Designing a minibinder for a RimI-like acetylase

The target, a ribosomal protein S18 acetylase RimI-like enzyme from Thermodesulfobacteriota, presents a site where aromatic and aliphatic side chains lie among carboxylates and exposed loop backbone. A binder must cover the nonpolar surface while compensating the polar groups for any water it displaces.

Target sequence: MLDFTALTADNFYDFEKEILSSEEVFPENIRESSESCLATLQSAGGMGLVAFFQGRYVGNVLGFQPLGEVFTDLKLHDVYGENSVNLIYLSNIVTLPEFQHQGFGRQLLKAFVNAAENAGFQKVGGHFRCNGSLKNFKALGGQELASFDNWYDTGETYTYCDLALGDCRPA

The starting binder, a helical protein of 71 residues: DDDSDSSASEERRNYAQLLIYLRLIYRRIRRSGGTMTDEQYRDLVERIRRAAGSEEIAEKLLRILYALKYQ

All structures and binding effects here come from computer modelling rather than measurement. Each variant carries mutations in the binder and is compared with the parent sequence, the best design up to that point.

1. In helix 1, binder Tyr21 rests against target Val70, Asp73 and Leu74; in helix 3, Leu68 grazes target Asn29. Should Y21R with L68N bind worse than the parent sequence? Prediction: Yes, far worse. No reliable complex emerges, possibly because a charge replaces a ring on a largely nonpolar patch.

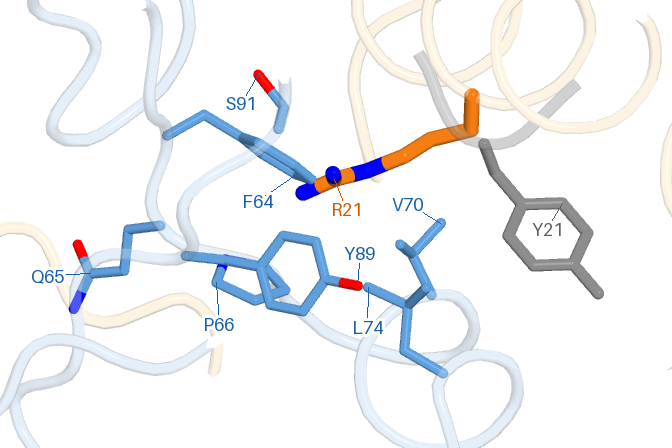
Y21R overlaid on the parent pose, with the old side chain gray, the new one orange, and target residues including Val70 and Leu74 blue. These views use one predicted model apiece and draw its polar contacts as dashes; the text goes by what most predictions agree on, which may be fewer bonds.

2. In helix 1, binder Gln17 contacts target Phe64 and Pro66 and hydrogen-bonds to the Gln65 and Leu67 backbone. Binder Arg27 forms a salt bridge with target Glu23 and touches Phe26. How does Q17L with R27K rate for binding? Prediction: Very harmful, most likely. The binder's placement becomes uncertain, perhaps because leucine cannot supply glutamine's hydrogen bonds.

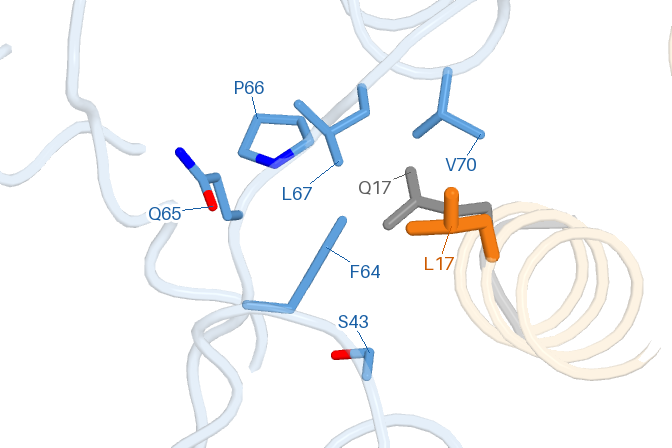
Q17L beside target Phe64, Gln65, Pro66 and Leu67.

3. Binder Ala51, in helix 2, touches target Glu69. Does A51K, with R27T at the salt bridge to target Glu23, make a poorer binder? Prediction: Yes, a much poorer one. Without a dependable bound structure, the loss cannot be assigned to either mutation.

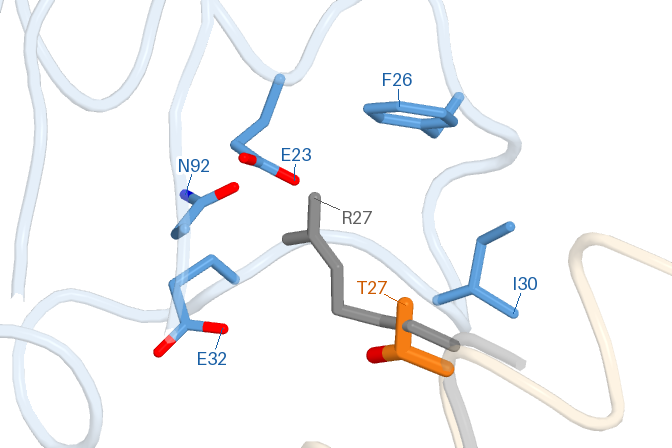
R27T near target Glu23, Phe26 and Glu32.

4. Binder Arg12, in helix 1, only brushes target Gln42, while binder Arg27 pairs with target Glu23. After R12E and R27G, does the binder attach better? Prediction: No, about as before, so the parent sequence stays. Neither new residue keeps a steady target contact, suggesting that the salt bridge is dispensable in this setting.

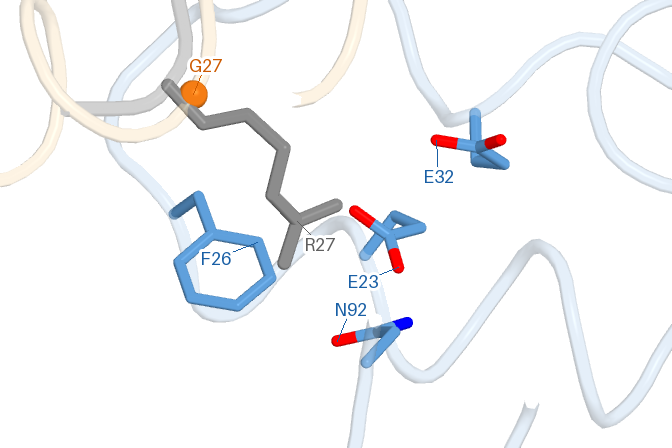
R27G with target Glu23, Phe26 and Glu32.

5. Binder Ile20, in helix 1, sits against target Thr40 and Phe64, and binder Ala51 against target Glu69. Is I20L with A51G an improvement or a regression? Prediction: A large regression. The model settles on no clear arrangement. Leucine's different branching may fit poorly, and glycine may loosen helix 2.

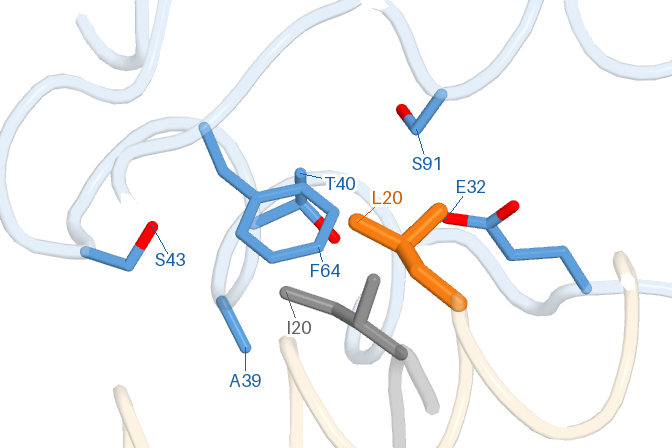
I20L among target Ala39, Thr40 and Phe64.

6. Binder Arg31, in helix 1, lies against the like-charged target Arg129. Should R31N, combined with I20L at the contact with target Thr40 and Phe64, weaken binding? Prediction: Yes, greatly. The bound geometry is unresolved. Since I20L recurs here, isoleucine's shape may matter, although neither variant isolates it.

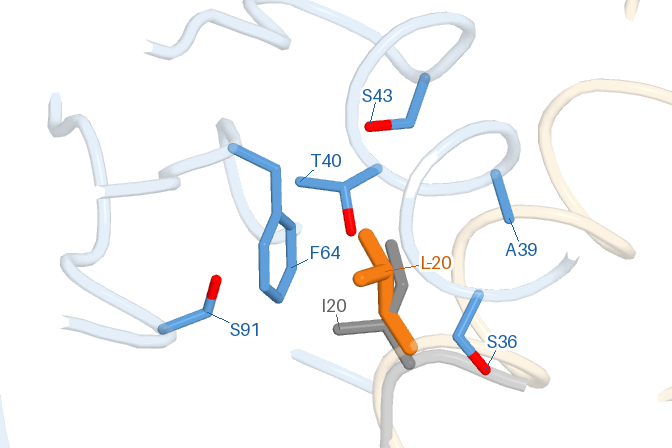
I20L with target Ser36, Thr40 and Phe64.

7. Binder Ala67, in helix 3, has no lasting target contact, whereas binder Tyr21 covers target Val70, Asp73 and Leu74. How does Y21R with A67N rate? Prediction: Probably very harmful. No trustworthy pose results, and the shared loss of the ring is the simplest explanation for this and variant 1.

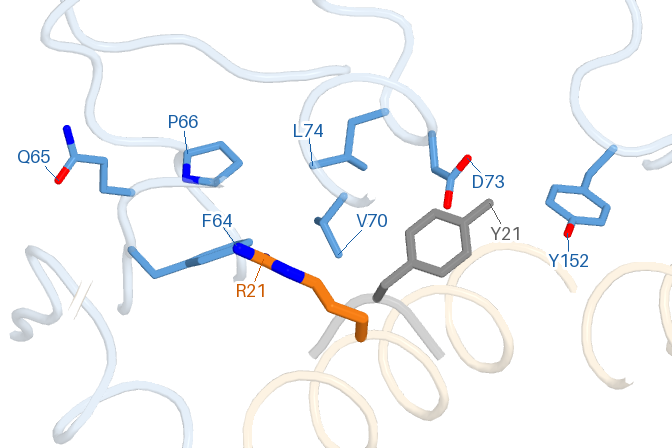
Y21R superimposed on the parent pose near target Val70, Asp73 and Leu74.

8. Binder Arg27 and Arg31 face target Glu23 and Arg129, respectively. Is the variant with R27E and R31K a poorer binder? Prediction: Yes, far poorer. Its contacts cannot be read reliably. Glycine is tolerated at position 27 in variant 4, so repulsion between carboxylates seems a likelier cause than the missing salt bridge alone.

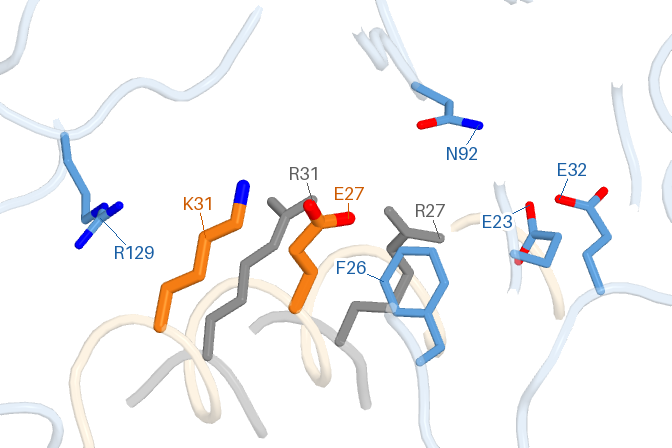
R27E and R31K with target Glu23, Glu32 and Arg129.

9. Binder Arg12 skims target Gln42, and binder Tyr21 lies on the patch around target Val70. Does the binder attach better after R12I and Y21K? Prediction: No, much less well. The model cannot place it with confidence. Lysine, like arginine, is probably a poor substitute for the aromatic ring.

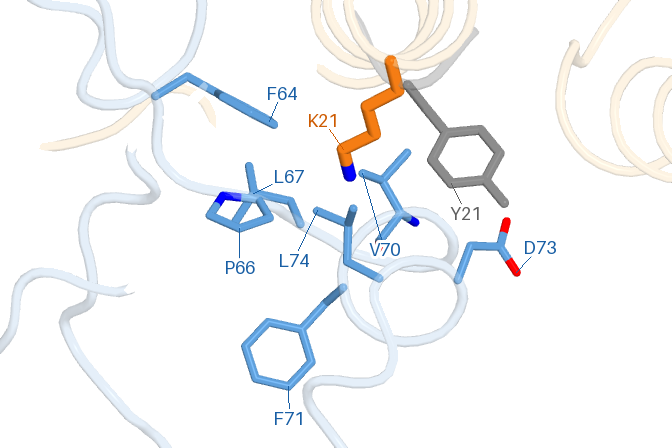
Y21K laid onto the parent pose beside target Val70, Asp73 and Leu74.

10. In helix 2, binder Gln40 hydrogen-bonds to the backbone of target Tyr152, and binder Leu44 leans on that same residue. Is Q40H with L44Y an improvement or a regression? Prediction: A regression. No convincing complex forms in the model. Histidine may miss the hydrogen bond, or the added tyrosine may crowd the target loop.

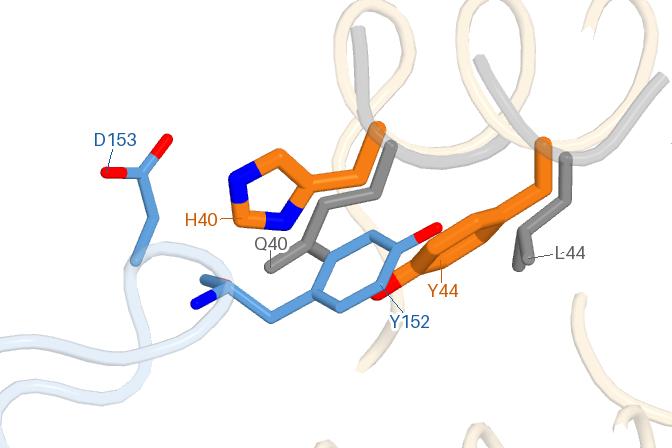
Q40H and L44Y overlaid on the parent pose at target Tyr152 and Asp153.

11. Binder Ile25 reaches target Tyr152 from helix 1, while binder Arg12 lightly touches target Gln42. Should R12K with I25K bind worse? Prediction: Yes, worse than the parent sequence. The pose is uncertain, but charging a nonpolar contact is a more plausible cause than the conservative exchange at position 12.

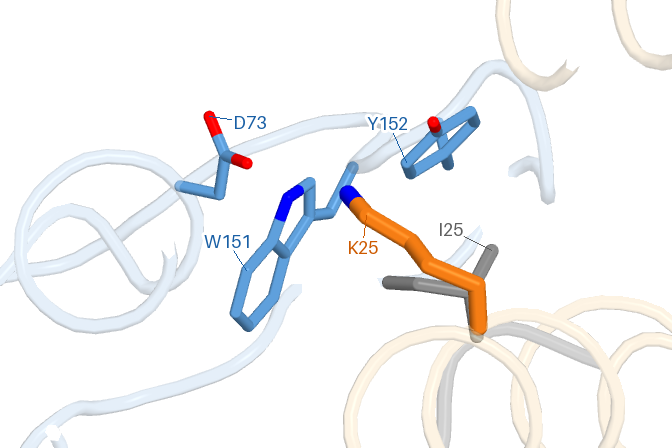
I25K superimposed on the parent pose near target Asp73, Trp151 and Tyr152.

12. Binder Gln17 bonds to the backbone of target Gln65 and Leu67. Further along helix 1, Arg23 bonds to the backbone of target Ile30 and Arg31 and pairs with target Glu32. How does Q17I with R23Y rate? Prediction: Harmful, most likely. No well-defined interface remains, and lost polar contacts at either position could be responsible.

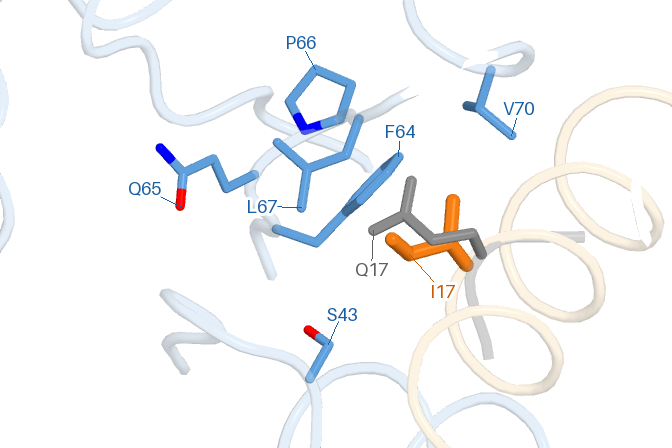
Q17I beside target Phe64, Gln65 and Leu67.

13. Binder Arg13, in helix 1, has no steady partner on the target, and binder Arg27 meets target Glu23 and Phe26. Does R13Q with R27K make a poorer binder? Prediction: No, a better one, which becomes the parent sequence. Binder Gln13 contacts target Ser43 and Ala44, hydrogen-bonding to the latter's backbone, while binder Lys27 forms salt bridges with target Glu23 and Glu32. Either mutation could explain the gain, and the result points toward Q17L as the trouble in variant 2.

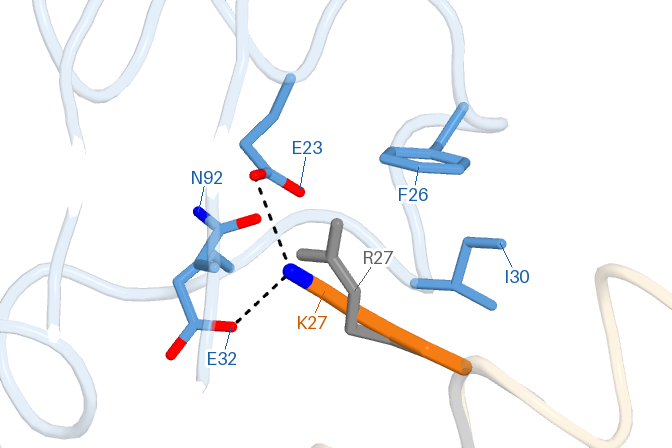
R27K with target Glu23, Phe26 and Glu32.

14. In helix 1, binder Ala16 touches target Ala39, and binder Arg28 hydrogen-bonds to target Tyr89 while lying against Trp151 and Tyr158. After A16M and R28Y, does the binder attach better? Prediction: Yes, and both mutations carry forward. Binder Met16 spans target Ala39, Gln42 and Ser43; binder Tyr28 keeps arginine's partners and adds target Tyr152. Binder Tyr21 also gains a hydrogen bond to Tyr152. Broader packing may outweigh losses elsewhere, which include the salt bridge from binder Lys27 to target Glu23.

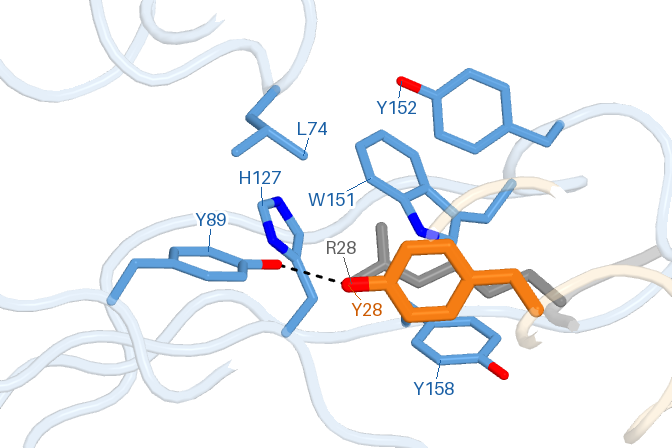
R28Y among target Tyr89, Trp151, Tyr152 and Tyr158.

15. Binder Gln13 now hydrogen-bonds to target Ser43 and the Ala44 backbone and touches Leu67. Binder Lys60, in helix 3, pairs with target Glu35. Is Q13Y with K60Y an improvement or a regression? Prediction: A large regression. Binder Tyr13 merely rests on target Ser43, binder Tyr60 hardly reaches target Glu35, and binder Tyr21 and Leu24 lose contact with target Leu74. The bulky rings appear to sacrifice polar interactions and disturb packing further along the interface.

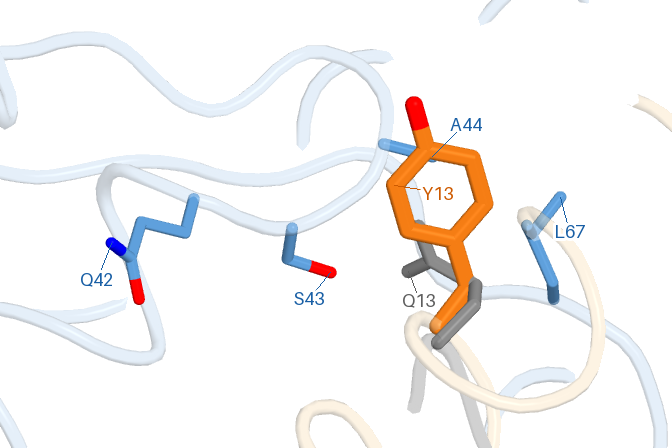
Q13Y near target Ser43, Ala44 and Leu67.

16. Binder Arg23 by now only lies against target Ser36, while binder Tyr28 engages target Tyr89, Trp151, Tyr152 and Tyr158. Should R23L with Y28R bind worse? Prediction: No, it should bind better, and it becomes the parent sequence. Binder Leu23 contacts target Glu32 and Ser36, binder Arg28 resumes its original contacts, and binder Lys27 regains its salt bridge to target Glu23. This sequence differs from variant 13 only by R23L, so leucine is favored in that background, perhaps because it packs without a positive charge next to Lys27.

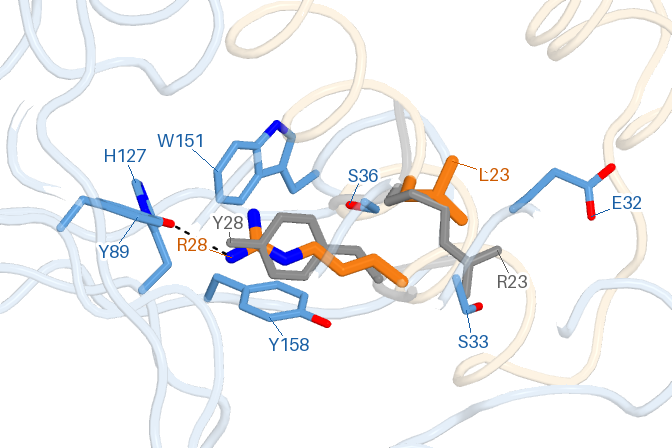
Y28R and R23L with target Glu32, Ser36, Tyr89, Trp151 and Tyr158.

17. Binder Met16 covers target Ala39 and Gln42. Binder Gln17 hydrogen-bonds to target Ser43 and the Gln65 and Leu67 backbone, amid Phe64, Pro66 and Val70. How does M16A with Q17L rate? Prediction: Very harmful, most likely. Binder Ala16 scarcely reaches target Ala39, and binder Leu17 touches target Phe64 and Leu67 without hydrogen bonds. Losing those bonds fits every setback involving position 17, though reduced packing at position 16 may contribute.

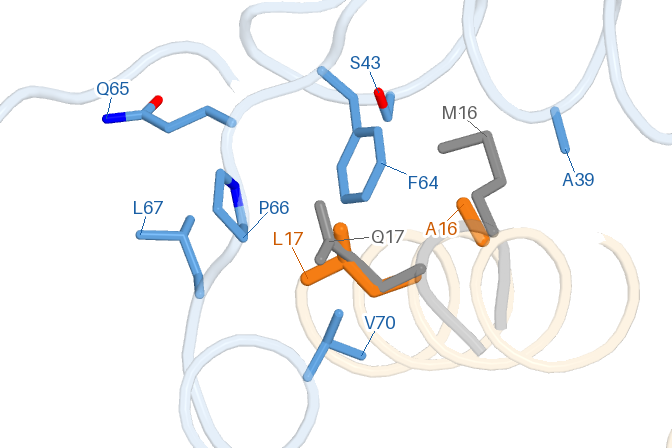
Q17L and M16A with target Ala39, Ser43, Phe64 and Leu67.

The best design is variant 16, predicted to bind far better than the start, with a confidently modelled interface. It carries R13Q, A16M, R23L and R27K.

Final sequence: DDDSDSSASEERQNYMQLLIYLLLIYKRIRRSGGTMTDEQYRDLVERIRRAAGSEEIAEKLLRILYALKYQ

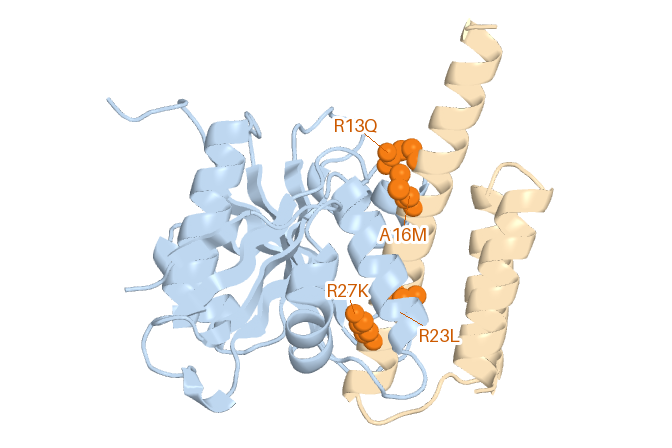
The final complex, with the target pale blue, the binder pale orange, and side chains that differ from the start as orange spheres.

The predictions favor an interface carried by binder helix 1, with glutamines at 13 and 17 bonding to the target's loop backbone. For packing, they favor methionine at 16 over target Ala39, isoleucine at 20 on target Phe64, tyrosine at 21 across target Val70 and Leu74, leucine at 23 by target Ser36, and isoleucine at 25 on target Tyr152. Lysine at 27 suits target Glu23, and arginine at 28 suits the aromatic cluster around target Tyr89, where tyrosine also appears acceptable. From helix 2, binder Gln40 and Leu44 support the contact with target Tyr152.

The predictions disfavor positive charge at binder positions 21 and 25, negative charge at 27, aliphatic replacements at 17, leucine at 20, and tyrosine at 13 or 44. Each of these comes paired with another mutation, so the individual cautions remain inferences.